# Substitutions in a nanobody designed against a GIY-YIG nuclease

The target was a GIY-YIG nuclease family protein from Xanthomonadaceae.

Target sequence: MSTKLSTLRESPITVYVLELQDGCYYVGQSCKFRERIYQHFTNKGSAWTRLHPPVKVICAKTVKTRDWKVAERIENRLTIFLMRHHGWTRVRGGFWSNTCEISTARNLEHHNKHSVIESGKRSSLPTNSGGGV

Starting nanobody, the initial reference: QVQLVESGGGLVQAGDSLRLSCAASGLTFSDAEMGWFRQAPGREREFVASINWLDITMYGTDSVKGRFAISRDNAKNTMYLQMNSLKPEDTAVYYCAAEDEKDDSDGYSYWGQGTQVTVSS

Structure prediction before any mutation:
Amino acid sequence: MSTKLSTLRESPITVYVLELQDGCYYVGQSCKFRERIYQHFTNKGSAWTRLHPPVKVICAKTVKTRDWKVAERIENRLTIFLMRHHGWTRVRGGFWSNTCEISTARNLEHHNKHSVIESGKRSSLPTNSGGGV
Amino acid sequence: QVQLVESGGGLVQAGDSLRLSCAASGLTFSDAEMGWFRQAPGREREFVASINWLDITMYGTDSVKGRFAISRDNAKNTMYLQMNSLKPEDTAVYYCAAEDEKDDSDGYSYWGQGTQVTVSS
Repeated sequence: MSTKLSTLRESPITVYVLELQDGCYYVGQSCKFRERIYQHFTNKGSAWTRLHPPVKVICAKTVKTRDWKVAERIENRLTIFLMRHHGWTRVRGGFWSNTCEISTARNLEHHNKHSVIESGKRSSLPTNSGGGV
Repeated sequence: QVQLVESGGGLVQAGDSLRLSCAASGLTFSDAEMGWFRQAPGREREFVASINWLDITMYGTDSVKGRFAISRDNAKNTMYLQMNSLKPEDTAVYYCAAEDEKDDSDGYSYWGQGTQVTVSS
């Protein structure tokens, strides 16, 4: 059994975004998407979705692989995307699933996402020091 | 070598529509986050809209939301900005920007040269 085979799921993986109450968002992944969504909507989901109950599923996409590590990278990128535009304090998912703001900010710094912390607002984006090509 | 080339700018009248295009090369377009920014003379660059690899879209201000629509065509490696009900305050140089999945930078790494949009009253 290769290392790559140990990360493969037996069914397709869905990456999804929930709109929550209080202008908050959650990003997750699941190979049992319908069951996981039911858990979120019935207060059995994540700590974040219990604090900010879900309003609706705004995006759900089956990834083209069953490798959960690839799905994790997609989940993380999507979490950062939403943080950049909605403000990092309102978004949780992937590596940033801890509800605590201090822990989340430290983890963003650890992953070199300082501009996400600084922008904090949907309309603010980091400046690229290299400029255009 | 990543290149982003904007086109479709020009001089139009208030109330007109205009469609900007951003042709991308040198990156994996289907995995990229793409965005539009604008800068009017004497003002800071302003976020207009973005679209990611899952076709989730974001818009900068309420005045842009509902009038502008961002989209992408992976077959053509091209992102678009449909601008409707244009107003003189939309006058600016519009820039295309991109972030690749493999980019370890903090934010958008690639930028186009810009295309001028001028809206007269």

All structures, and the effect of every substitution, were predicted by computation rather than measured.

## 1. Asn52→Tyr

The binder substitution Asn52→Tyr, in CDR2, ranked far lower than the reference. Asparagine had rested against target Phe81, whereas tyrosine also reached Arg77 and Leu78. The larger ring may have crowded this helix: the nanobody shifted, losing a backbone hydrogen bond from its Asp31 to target Arg77 and a salt bridge from its Glu101 to target Arg73.

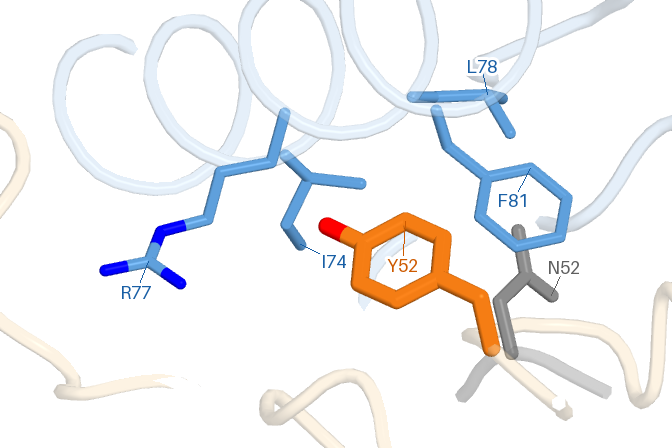
Asn52→Tyr, with the old side chain gray, the new one orange, and target Ile74, Arg77, Leu78 and Phe81 blue. Here and below, any dashes link polar atoms that lie close in one sampled model; some don't hold up in repeat predictions, and the text doesn't count them.

## 2. Ile56→Thr/Asp106→Glu

Ile56→Thr/Asp106→Glu was predicted to be severely damaging. In the reference, Ile56 of CDR2 covered target Cys59, Leu78 and Phe81, while Asp106 of CDR3 hydrogen-bonded to target Ser115 and the backbone of His114 and Ser115. The variant could not be placed reliably. Either poorer hydrophobic packing or an overlong acidic side chain could have been responsible.

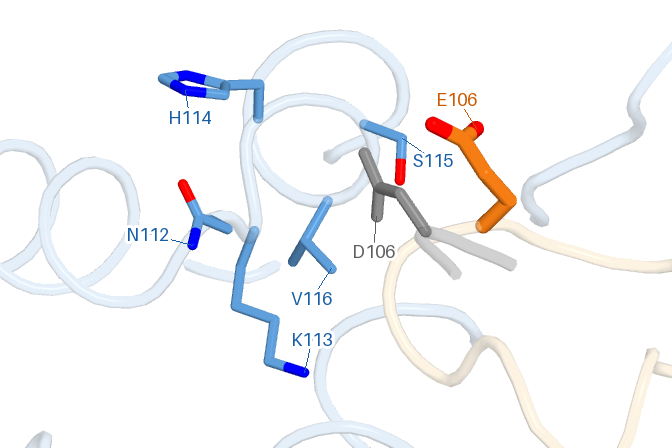
Asp106→Glu beside target residues Asn112 to Val116.

## 3. Met58→Phe

Met58→Phe, in CDR2, ranked about level with the reference and was not kept. The ring preserved methionine's contacts with target Phe81, His85 and His86 and added Leu82, but binder Ile56 lost contact with target Leu78, perhaps offsetting the gain.

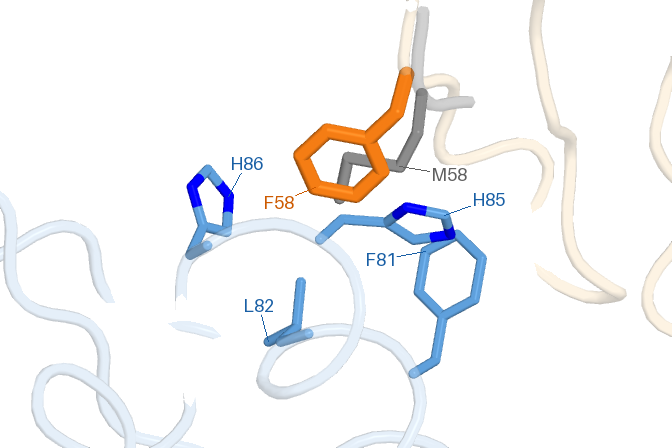
Met58→Phe with target Phe81, Leu82, His85 and His86.

## 4. Trp53→Phe

The calculation favored Trp53→Phe, in CDR2, and this variant became the reference. Tryptophan had lain against target Arg77 and Leu78, whereas phenylalanine met Ile74 and Arg77. In the adjusted pose, binder Asp31 gained salt bridges to target Arg73 and Arg77, while binder Glu101 left Arg77 and exchanged its Arg73 salt bridge for a backbone hydrogen bond. The smaller ring may have let the loops settle better along the helix.

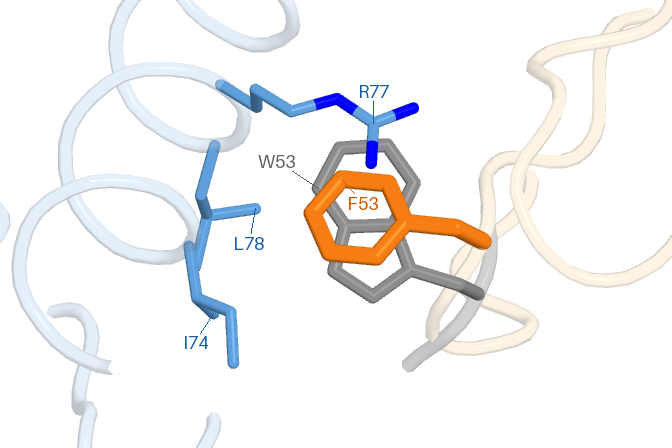
Trp53→Phe with target Ile74, Arg77 and Leu78.

## 5. Glu99→Ile/Asp104→Ala

The CDR3 pair Glu99→Ile/Asp104→Ala scored above the reference, and both substitutions were carried forward. Isoleucine replaced a salt bridge to target Arg84 with packing against the same residue, whose long side chain offers nonpolar surface as well as charge. Ala104 only grazed target Asn112, where aspartate had made a backbone hydrogen bond. Nearby, binder Glu101 returned from target Arg73 to Arg77, and binder Asp103 lost its links to target Arg73 and Lys113. This comparison alone could not apportion the gain.

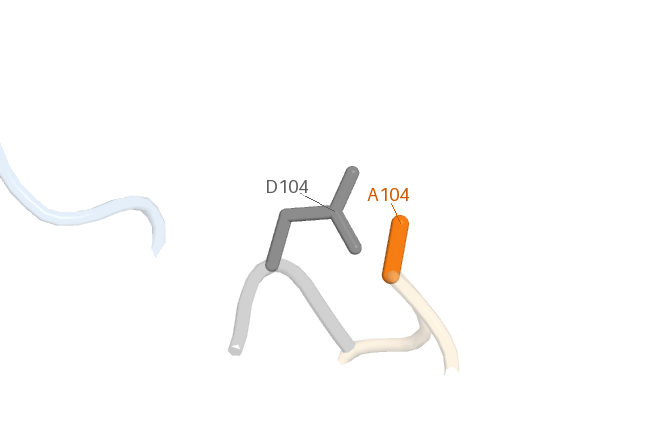
Asp104→Ala, with the old binder overlaid on the new pose and no target residue near enough to draw.

## 6. Asp103→Asn

Asp103→Asn, in CDR3, was predicted to be tolerated without benefit, leaving the reference unchanged. Neither residue held a persistent contact with the target in this background, which probably made the charge dispensable.

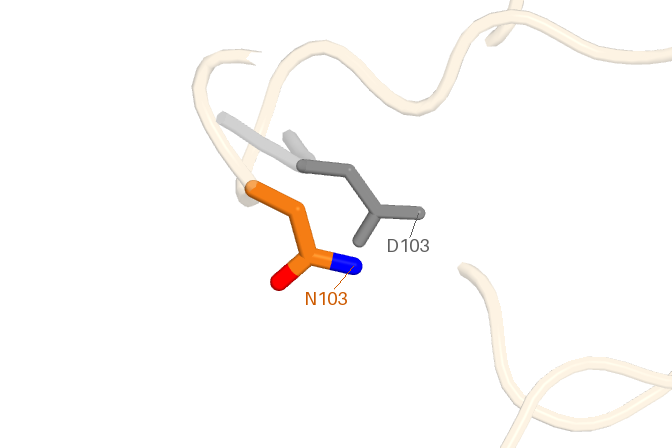
Asp103→Asn, with no target residue near enough to draw.

## 7. Thr57→Lys

The CDR2 variant Thr57→Lys scored about the same as the reference and was not adopted. Although both its neighbors engaged the target, position 57 made no lasting contact as either residue. A shift brought binder framework residue Phe47 against target Leu125, without evident advantage.

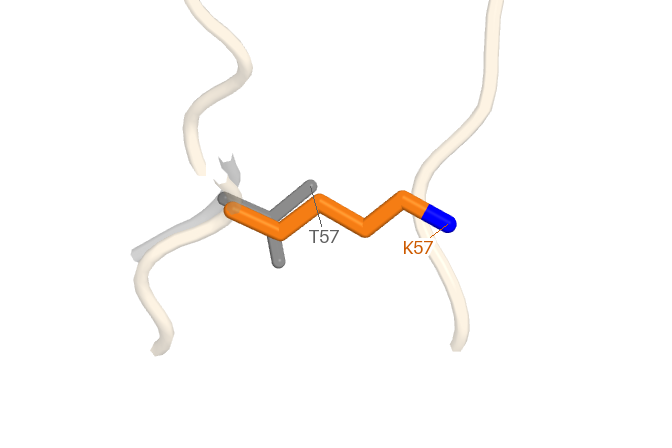
Thr57→Lys, with no target residue within drawing range.

## 8. Asn52→Ala

With Asn52→Ala, the nanobody was expected to be a much weaker binder. Alanine gave up the contact with target Phe81 and merely brushed Leu78. Binder Ser50 moved onto Phe81, but binder Ile56 left it, and Asp31 lost its salt bridge to target Arg77. Since both larger and smaller residues fared badly, asparagine's particular fit appeared to matter.

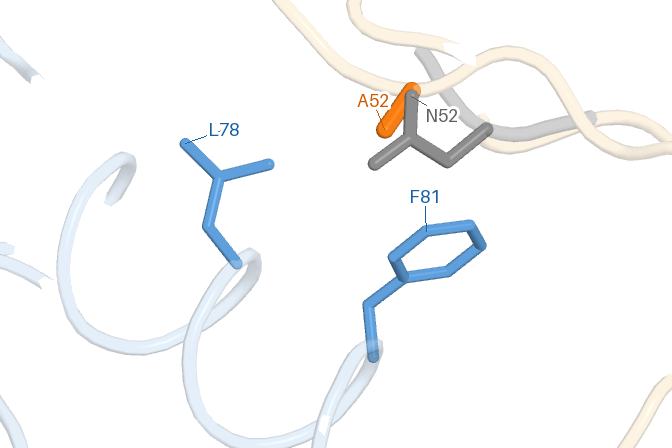
Asn52→Ala with target Leu78 and Phe81.

## 9. Phe53→Gln/Ala104→Thr

Phe53→Gln/Ala104→Thr was strongly disfavored by the calculation. Glutamine retained the contact with target Ile74 but not Arg77, while threonine, like alanine, stayed peripheral, skimming target Asn112 and Lys113. In CDR1, Asp31 lost both bonds to target Arg77, and Glu33 its hydrogen bond to target His85. Removal of the ring was a plausible cause, but was not isolated.

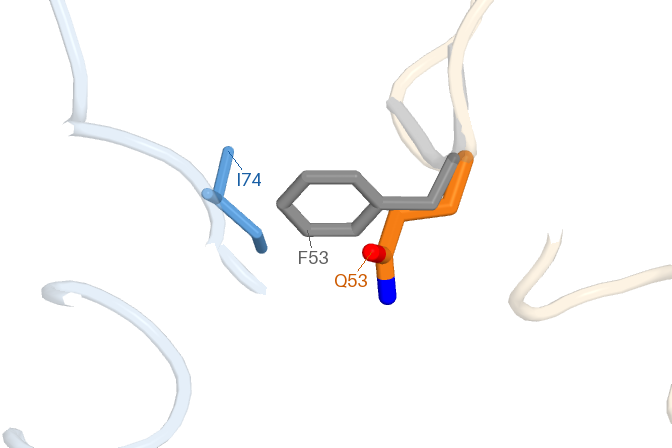
Phe53→Gln with target Ile74, the old binder overlaid on the new pose.

## 10. Asp31→Gln

Asp31→Gln, in CDR1, ranked alongside the reference and did not replace it. Glutamine kept the backbone hydrogen bond to target Arg77 and made another hydrogen bond in place of the salt bridge. Binder Asp106 also gained backbone hydrogen bonds to target Arg84 and Ser115. A neutral polar partner for Arg77 therefore seemed sufficient.

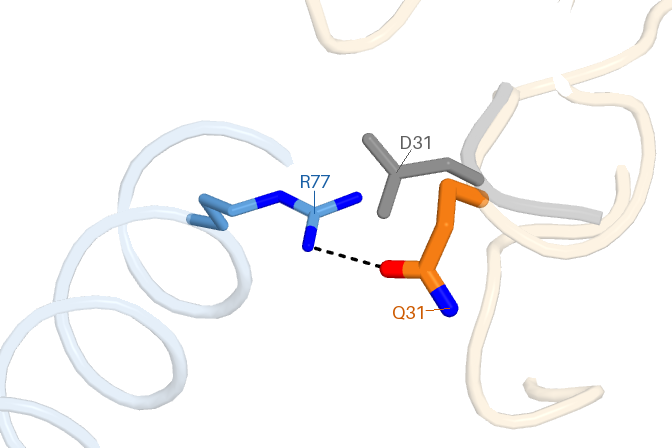
Asp31→Gln with target Arg77.

## 11. Phe53→Trp

The reversion Phe53→Trp scored below the reference. Tryptophan again lay against target Arg77 and Leu78 and surrendered Ile74. The preference for phenylalanine thus persisted after the CDR3 changes, possibly because it spanned Ile74 and Arg77.

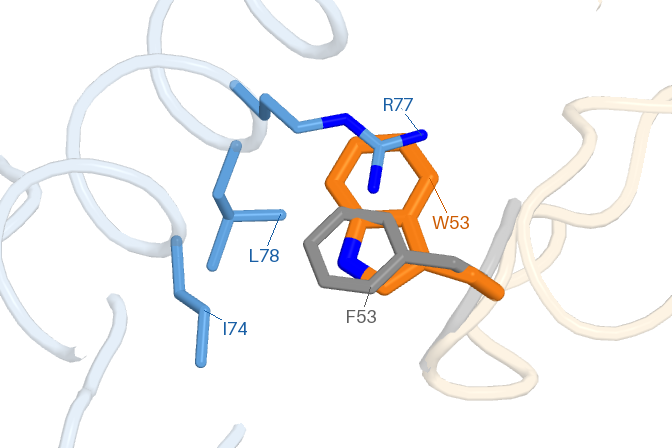
Phe53→Trp with target Ile74, Arg77 and Leu78.

## 12. Glu33→Leu/Glu101→Ser

A much weaker binder was expected from Glu33→Leu/Glu101→Ser. In CDR1, leucine still leaned on target Phe81 but could reproduce neither the salt bridge to Arg84 nor the hydrogen bond to His85. In CDR3, the short serine scarcely reached target Arg77, against which glutamate had packed. Either loss, or both, could have explained the decline.

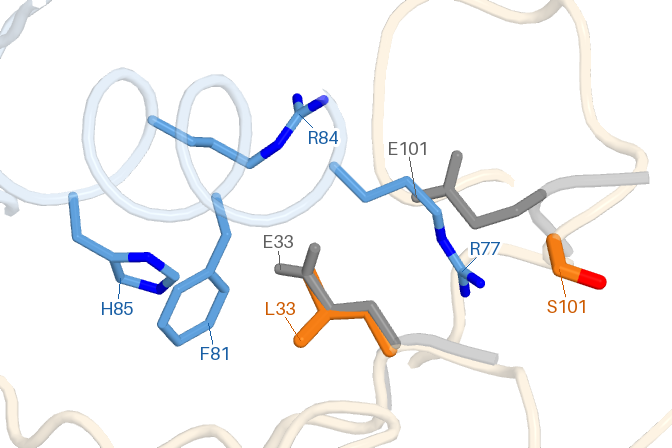
Glu33→Leu/Glu101→Ser with target Arg77, Phe81, Arg84 and His85.

## 13. Asn52→Asp

Asn52→Asp ranked far lower than the reference. The pose moved, but aspartate touched target Phe81 as asparagine had, so the contacts did not explain the result. The two residues are nearly identical in shape, which suggested a cost for placing charge beside a hydrophobic surface, or for losing the amide's hydrogen-bond donor.

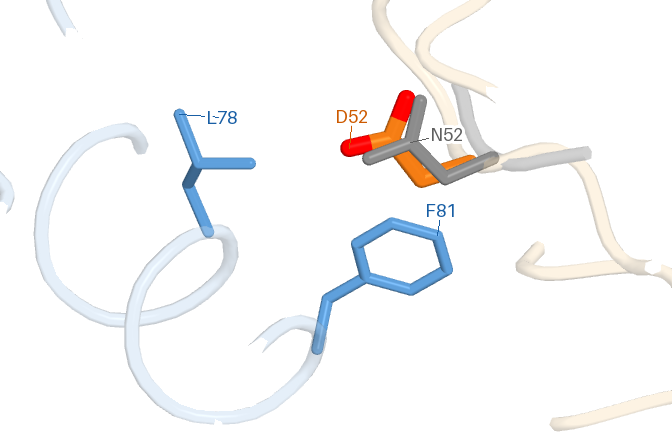
Asn52→Asp with target Leu78 and Phe81.

## 14. Asn52→Asp/Leu54→Ser

The CDR2 combination Asn52→Asp/Leu54→Ser was predicted to be highly damaging. Residue 52 left target Phe81 for a marginal contact with Leu78, and serine traded leucine's packing against target Lys61 for a backbone hydrogen bond. Binder Ile99 also disengaged from target Arg84. Because Asn52→Asp alone had been so costly, the effect of Ser54 remained uncertain.

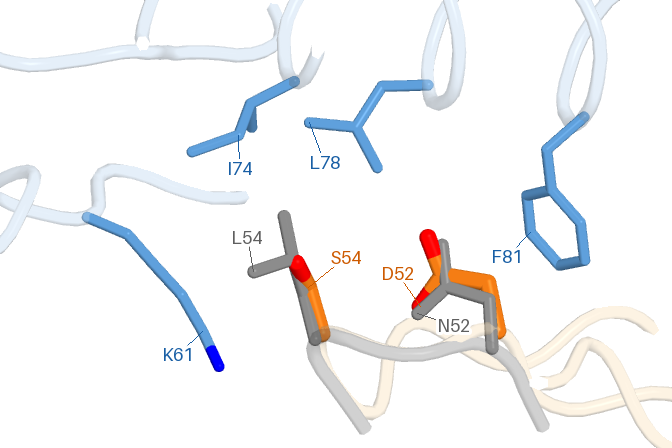
Asn52→Asp/Leu54→Ser with target Lys61, Ile74, Leu78 and Phe81.

## 15. Phe53→Leu

The calculation disfavored Phe53→Leu. Leucine kept the contact with target Arg77 but lost Ile74, which binder Leu54 took up instead. Hydrophobicity alone seemed insufficient: of the four residues tried at position 53, only phenylalanine reached both target side chains.

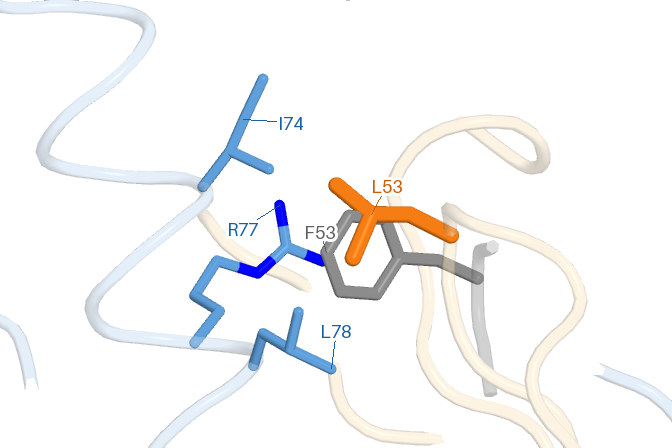
Phe53→Leu with target Ile74, Arg77 and Leu78.

## 16. Ile99→Glu

The reversion Ile99→Glu scored far below the reference. Packing against target Arg84 gave way to the original salt bridge, and the pose shifted. With Ala104 retained, this variant isolated the advantage of isoleucine. The ion pair may not have repaid the cost of withdrawing a carboxylate from water, especially as binder Glu33 already paired with Arg84.

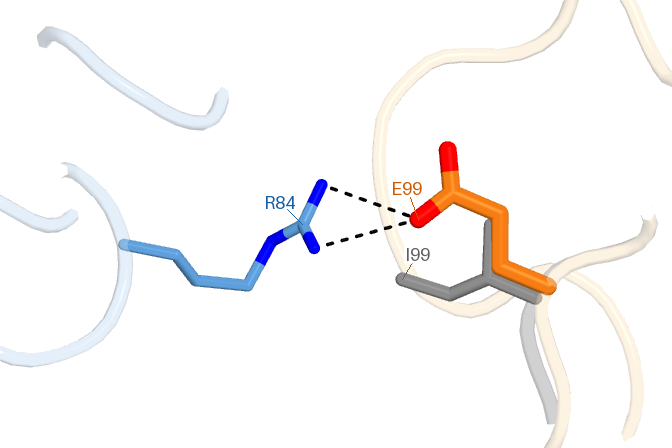
Ile99→Glu with target Arg84.

## The final design and the target's preferences

The best design carried Trp53→Phe/Glu99→Ile/Asp104→Ala and ranked far higher than the starting nanobody, with a confidently predicted interface.

Final sequence: QVQLVESGGGLVQAGDSLRLSCAASGLTFSDAEMGWFRQAPGREREFVASINFLDITMYGTDSVKGRFAISRDNAKNTMYLQMNSLKPEDTAVYYCAAIDEKDASDGYSYWGQGTQVTVSS

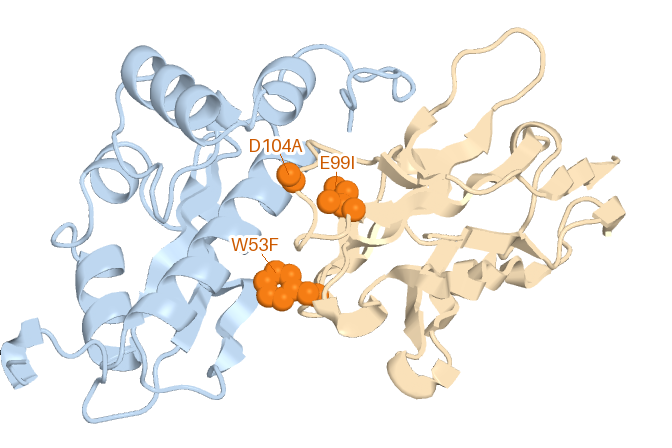
The final complex, with the target pale blue, the binder pale orange, and side chains differing from the start as orange spheres.

The predictions favored a binder fitted closely to the target's helical surface from Ile74 to His86. They preferred phenylalanine at binder position 53, spanning target Ile74 and Arg77, the small neutral amide of asparagine at 52, beside target Phe81, and nonpolar isoleucine at 99, against target Arg84. Binder position 58 accepted methionine or phenylalanine, position 31 accepted aspartate or glutamine, and the noncontacting positions 57 and 103 tolerated changes in charge.

The favored design also retained Glu33 for polar bonds to target Arg84 and His85, hydrophobic Ile56 over target Cys59, Leu78 and Phe81, and Asp106 for hydrogen bonds to the target's His114–Ser115 loop. These binder residues, like those at 54, 101 and 104, were changed only in pairs, so their individual importance was unresolved. The predictions argued most clearly against enlarging, shortening or charging residue 52, placing tryptophan or leucine at 53, and choosing glutamate at 99 merely because an arginine lay opposite.